Designing a nanobody against a Sphingomonadaceae toxin

The target is a toxin from Sphingomonadaceae, possibly a single domain of it: MTSIAFAPGARNDLIDIWSYTFDHWGVEQADAYTADIHAALHAAADQSPKAQSINMVRAGYWRIRTGSHICYFTRADKDIIVMRILHERMDAASIL

The starting nanobody, numbered sequentially along its chain, is: EVQLVESGGGLVRAGGSLRLSCAASLRPDDFLFATFGWFRQDPGKEREFVAAINSLTGRTSYPDSVKGRFTISKDNARNAVYLQMNNLKPEDTAVYYCAVRVLLLGNLGTYDYWGQGTQVTVSS

Backbone model:
């Protein structure tokens, strides 16, 4: 069975994304957007070709885009650990 | 299959307190992307919303009838949600149900799974 875990940084990123979306567009959009993130992470755990290895930025890391955000994660067999969820305009190399 | 099991109901005198528990059989990531609610129902009446908590953010919501007296909380490690009920009144007498909405299921605005209920009786 595939599992998805969230490191503290990624959990905080999710809270910030939900809250920002809620403040600007309300609860339905915040829920829908975070559900899309969750769905993308399941796709990544299922080996979606949309998940991209980024070893040259940080060894062992992968990324998958959803909306205006990019989820950064590591793999262990079929399990993934989400490390950060950053806006597409952020400098991931300086943050990771 | 998601299962919700309530406990902690019982008989209490007006002014007293009870703490309800709801154990959820959710995967840890589904628990994170969920909203939990407590509802109550008198015989012959419609279910009344009592409290909700967004599992991710901890944001809570209450109707005026219980605000300041009831507190919903969660325990991620135990996959559990609680309802602390203080200063209970006879009108709080009802069957209390735990419910959960799992966002990934796509049924936004409605609760997907419900517990069997636990009786709370407040005597004068």

All structures and outcomes here are computed predictions, not measurements, and real binding may differ.

What happens when the nanobody takes R27W+D29S in CDR1? The mutant is far inferior by the score to the starting design, which remains the current lead. In the lead, R27 hydrogen-bonds to the backbone of target T2, while D29 rests against target I4 and hydrogen-bonds to target H38 and H42. The mutant cannot be placed reliably. Losing these polar links is a plausible cause, though neither change can be blamed alone.

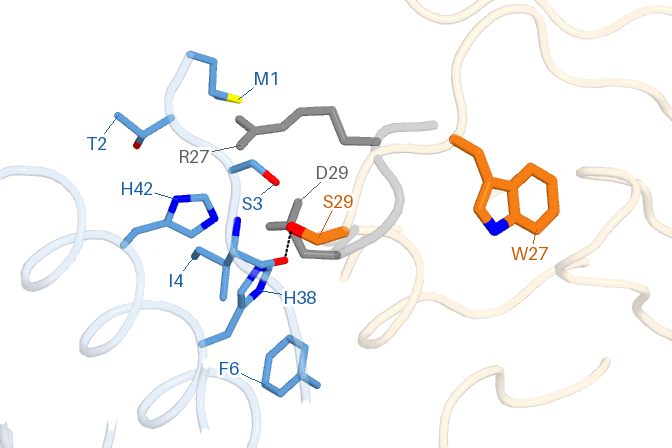
R27W+D29S near target T2, I4, H38 and H42, with old side chains in gray, new ones in orange and target residues in blue. Only one of the repeated predictions is pictured each time, with dashes for its possible hydrogen bonds; the description keeps to bonds found in a majority of the models.

How does N54D in CDR2 fare? By the score it is far inferior, and it is dropped. Binder N54 only grazes target W18 and D31, yet the mutant's position on the toxin becomes uncertain. Aspartate keeps the shape of asparagine but adds a negative charge, which the acidic target D31 may repel.

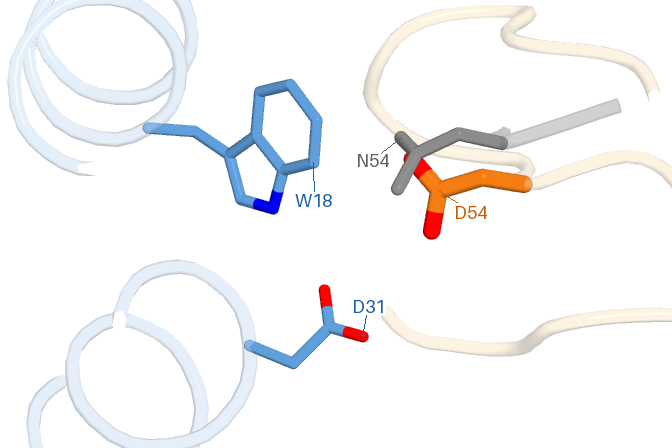
N54D beside target W18 and D31.

What about L56K+L103N, which makes two leucines polar? This mutant is inferior by the score, so the lead stands. Binder L56 in CDR2 nestles among L14, I15 and W18 on a target helix, and L103 in CDR3 lies against target D31. No dependable binding mode emerges for the mutant. A charged lysine probably suits that hydrophobic patch poorly, but its effect is not separated from that of L103N.

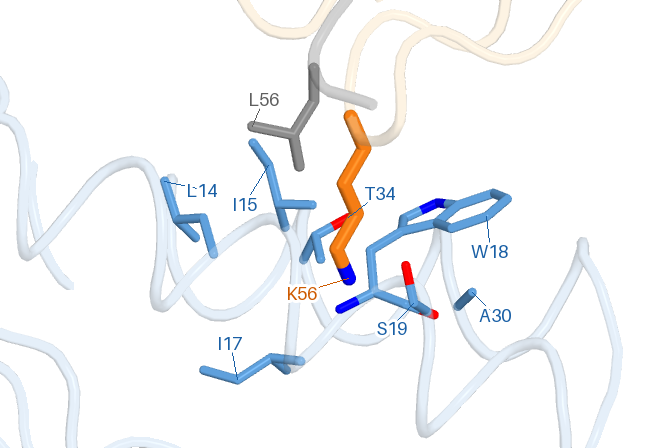
L56K near target L14, I15 and W18, with the mutant laid onto the earlier design's pose.

Can the smaller side chains of F33L+R59G serve as well? The score rates the pair inferior, and it is set aside. The ring of binder F33 in CDR1 sits among target F6, L14, T34 and H38, and R59 in CDR2 lies along target W18 and F22. The mutant's placement is unclear. Leucine offers less surface than phenylalanine and glycine has no side chain, so both sites may be left underfilled.

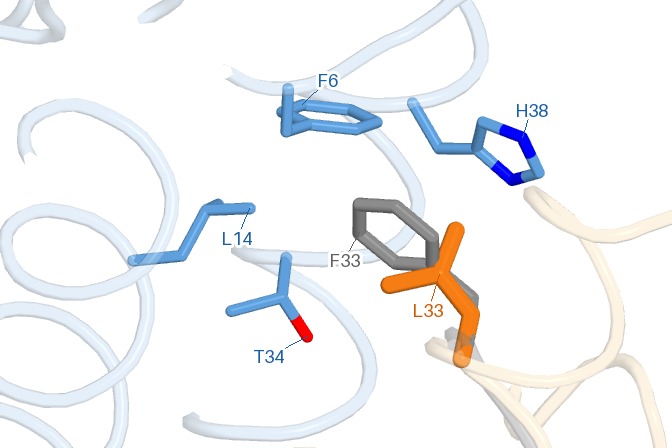
F33L among target F6, L14, T34 and H38, with the mutant laid onto the earlier design's pose.

How do the larger rings of L32F+L104W compare? They are far inferior by the score and are not kept. Binder L32 in CDR1 touches target F6, and L104 in CDR3 touches target H38 and A39. With the rings in place, the prediction settles on no trustworthy arrangement. One or both may be too bulky for the space.

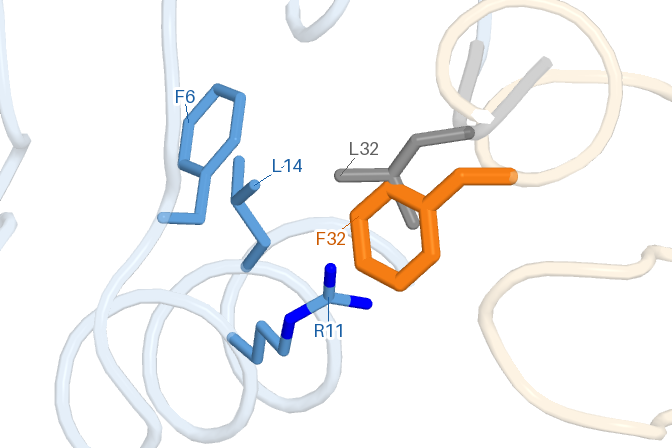
L32F near target F6, R11 and L14.

What does L56V+L108Y do? The result is far inferior by the score, leaving the lead unchanged. Binder L56 reaches target L14, I15 and W18, whereas L108 in CDR3 merely brushes target E28. The mutant has no well-defined position. Valine is hydrophobic but may be too short for the patch, and tyrosine may crowd the edge of the interface.

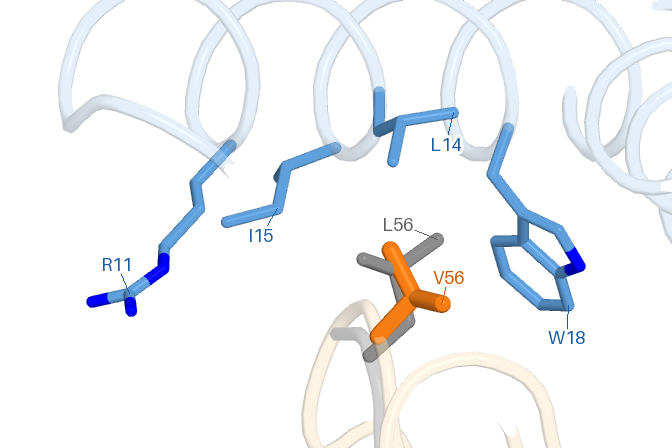
L56V facing target R11, L14, I15 and W18.

Where does L104R in CDR3 take the design? It is far superior by the score and becomes the current lead. The leucine lay against target H38 and A39. The arginine keeps H38 and extends to target H42, touching it and forming a hydrogen bond. A long, flexible chain with a polar tip seems to suit these histidines, whose rings offer both a flat surface and hydrogen-bonding nitrogens.

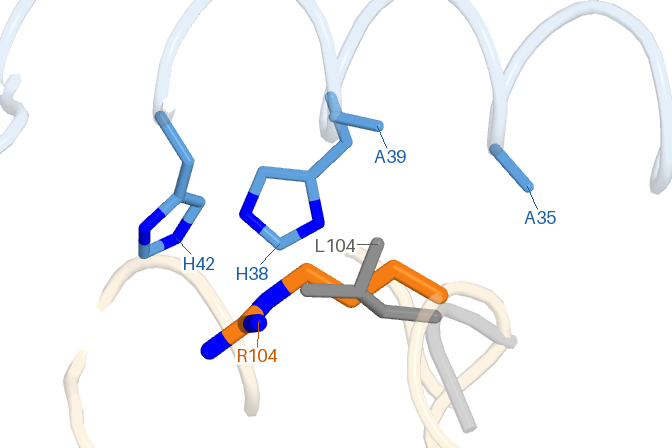
L104R near target A35, H38, A39 and H42.

What if the same position becomes serine, in R104S? The mutant is far inferior by the score, so arginine stays. The contacts with target H38 and H42 disappear, and S104 makes no consistent contact of its own. Binder D30 gains a hydrogen bond to target H38, evidently without making up the loss. Position 104 appears to need reach, which a small polar group lacks.

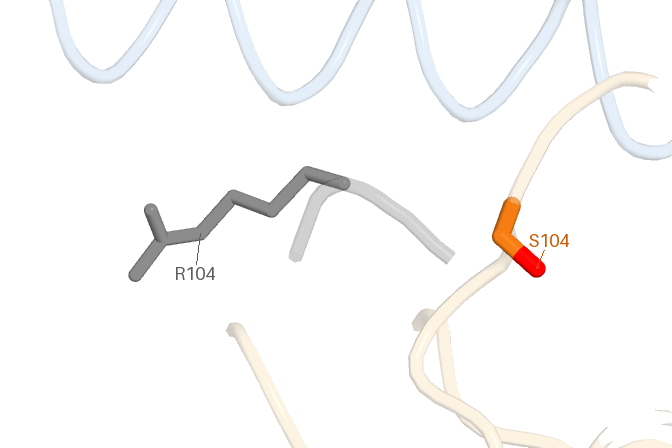
R104S with the old binder laid onto the new pose, and no target residue near enough to be drawn.

How does CDR1 respond to R27Q+L32Y? By the score this pair is far inferior, and the lead holds. It replaces the arginine bonded to the backbone of target T2 and the leucine against target F6, and the resulting complex is too uncertain to read. Glutamine is shorter than arginine, and tyrosine is bulkier than leucine. Both aromatic replacements of L32 accompany large setbacks, although neither is tested alone.

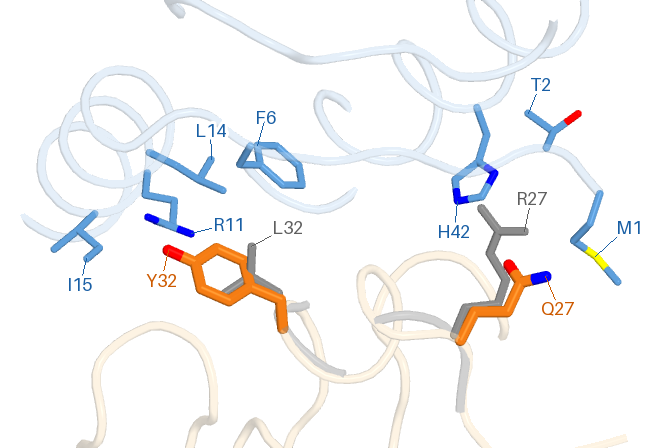
R27Q+L32Y near target T2, F6, R11 and H42.

What comes of S55T+T57V in CDR2? This mutant is superior by the score and takes over as the current lead. Binder position 55 has no lasting target contact before or after. T57 touched target W18, and V57 touches both W18 and I15; elsewhere, binder R27 gains contact with target H42. Trading a hydroxyl for a methyl plausibly suits the hydrophobic patch, but the credit belongs to the pair.

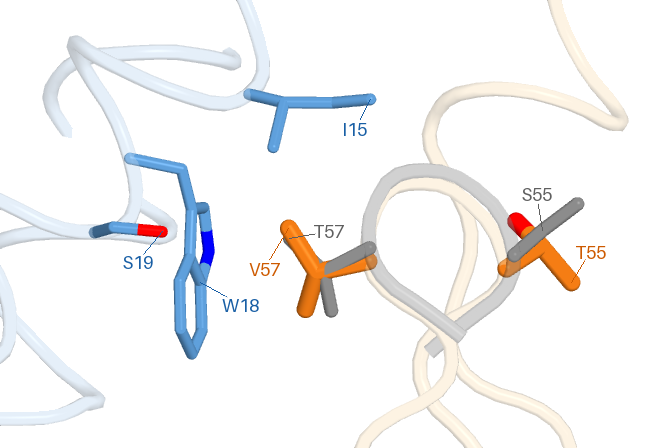
S55T+T57V near target I15, W18 and S19.

And D29N+R59P? The score finds it far inferior, and neither change is carried forward. Binder D29 bonded to target H38 and H42, and R59 lay on the target's aromatic surface at F22; the mutant cannot be confidently positioned. Asparagine removes a negative charge that may favor the histidines, while proline shortens the side chain and constrains the backbone. Either could be responsible.

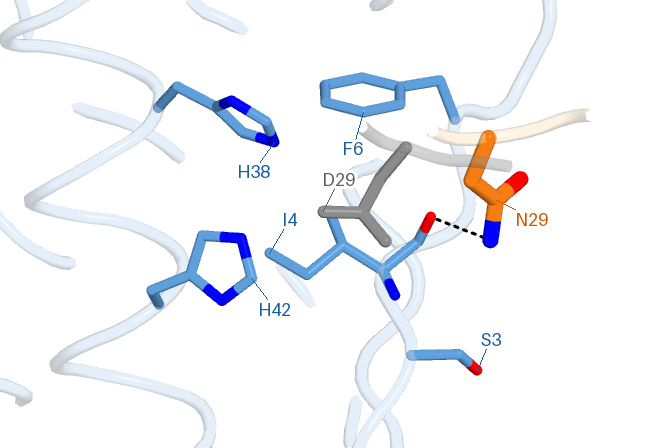
D29N near target I4, H38 and H42.

What is the effect of L56W+R59L, both in CDR2? It is far inferior by the score, so the lead is retained. Leucine could in principle replace the stem of binder R59 against target F22, and tryptophan could cover L56's partners, target L14, I15 and W18. No reliable complex is predicted, however. The tryptophan may be too large, or the leucine too short.

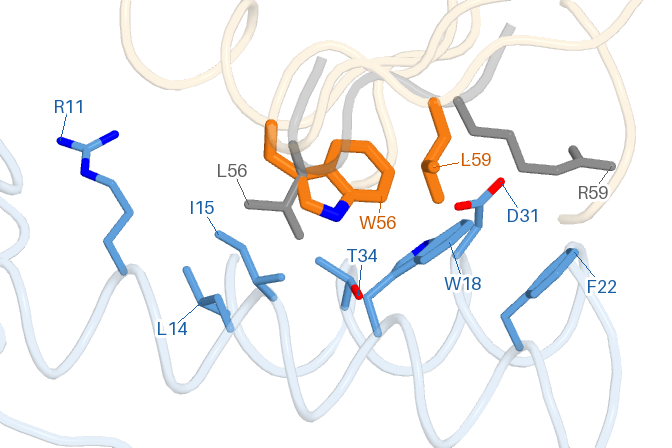
L56W+R59L near target L14, I15, W18 and F22.

How does D30T+R104L compare? It is about level by the score, and the current lead stays. Binder D30 skimmed target H38 and H42, and T30 skims only H38. In this lead R104 touches target H38, A39 and H42 and hydrogen-bonds to H42, whereas L104 retains just A39. Binder R27 also loses target H42. The contacts do not explain the tie. T30 or the CDR2 changes may compensate, so arginine's advantage seems to depend on its surroundings.

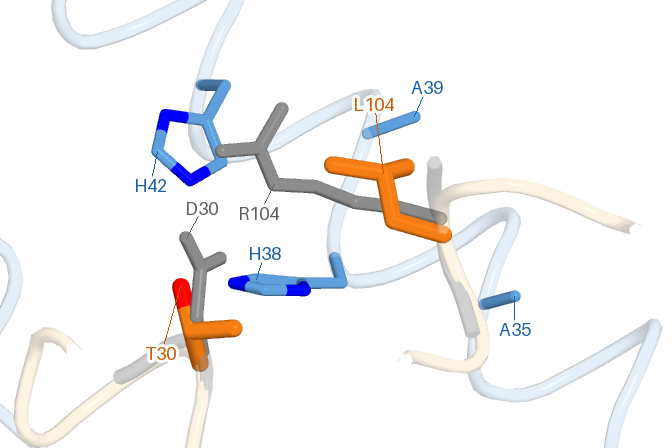
D30T+R104L near target A35, H38, A39 and H42.

What does L103H+L108V bring to CDR3? By the score it is superior, and it becomes the current lead. Binder H103 lies against target D31, as the leucine did. L108 had no persistent contact in the previous lead, while V108 rests on target E28. Histidine may be a better neighbor for an acidic residue, and the compact valine may fit more closely, but their contributions cannot be told apart.

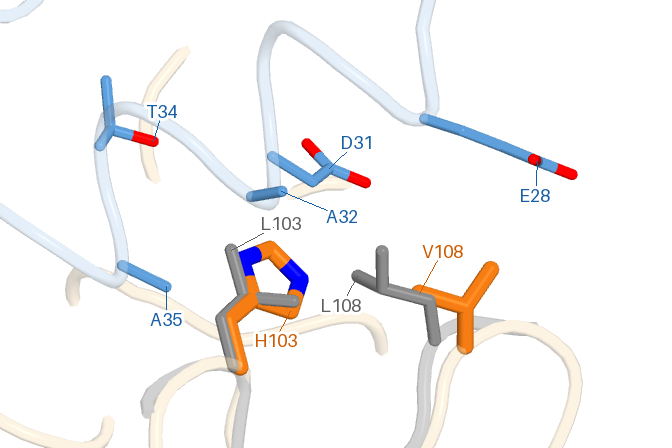
L103H+L108V near target E28, D31 and A35.

How does D29S+R59K turn out? The mutant is inferior by the score and is not adopted. Binder K59 touches target F22 just as arginine did. S29 still touches and hydrogen-bonds to target H38, but it loses target I4 and H42. Binder R27 also loses its bond to target T2 and its contact with H42. This suggests that D29 helps hold CDR1 in place, though a cost from R59K is not excluded.

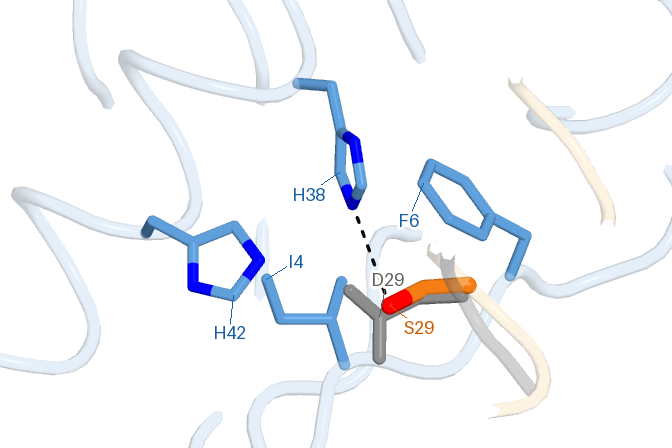
D29S near target I4, F6, H38 and H42.

What does a positive charge do in N54K? The score rates it far inferior, and asparagine stays. In the current lead, binder N54 hydrogen-bonds to target D31. Lysine might seem a natural partner for that acid, yet it holds no stable contact and the nanobody shifts. Binder R27 loses its contact with target H42, and R104 loses its hydrogen bond there. Since aspartate also fares badly, the site appears to favor a compact, neutral polar group.

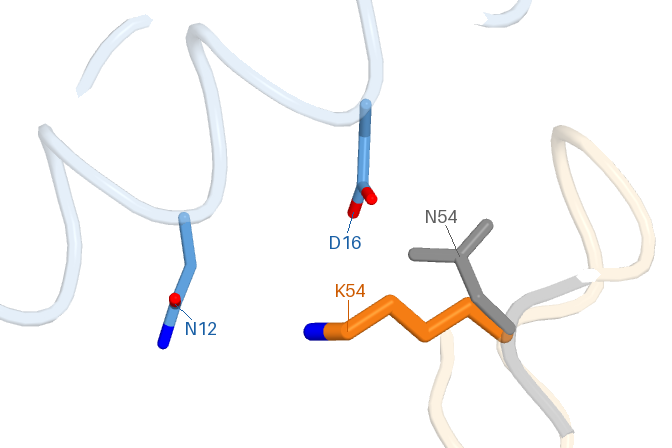
N54K near target N12 and D16, with the old binder laid onto the new pose.

The best design overall carries S55T+T57V+L103H+L104R+L108V. It is far superior by the score to the start, and its interface is predicted with confidence.

Its sequence is: EVQLVESGGGLVRAGGSLRLSCAASLRPDDFLFATFGWFRQDPGKEREFVAAINTLVGRTSYPDSVKGRFTISKDNARNAVYLQMNNLKPEDTAVYYCAVRVHRLGNVGTYDYWGQGTQVTVSS

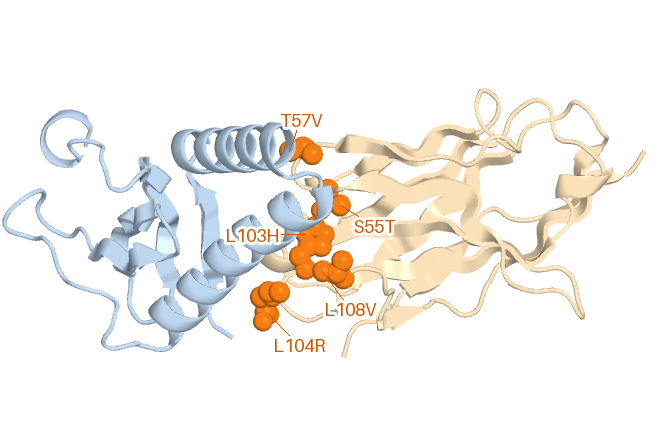
The whole final complex, with the target in pale blue, the binder in pale orange and side chains that differ from the start as orange spheres.

For this target, the predictions favor a hydrophobic center with polar contacts around it. Binder F33 sits among target F6, L14, T34 and H38, with L32 against target F6 and R11. Medium-sized aliphatic side chains at binder 56 and 57, leucine and valine, cover target L14, I15 and W18, while the long R59 reaches target F22.

Around the target's H38 and H42, the predictions favor aspartate at binder 29 and a long side chain at 104, with arginine the best supported. Binder R27 ties this region to the backbone of target T2. The acidic target D31 is met by a hydrogen bond from binder N54, a salt bridge from R101, which was never varied, and the ring of H103. Binder V108 rests against target E28.

The clearest things to avoid, each tested alone, are aspartate or lysine at binder 54 and serine at 104. Evidence from paired changes also argues, less firmly, against aromatic rings at 32 or 104, a smaller residue at 33, a charged, shorter or bulkier residue at 56, and replacing R27, D29 or R59.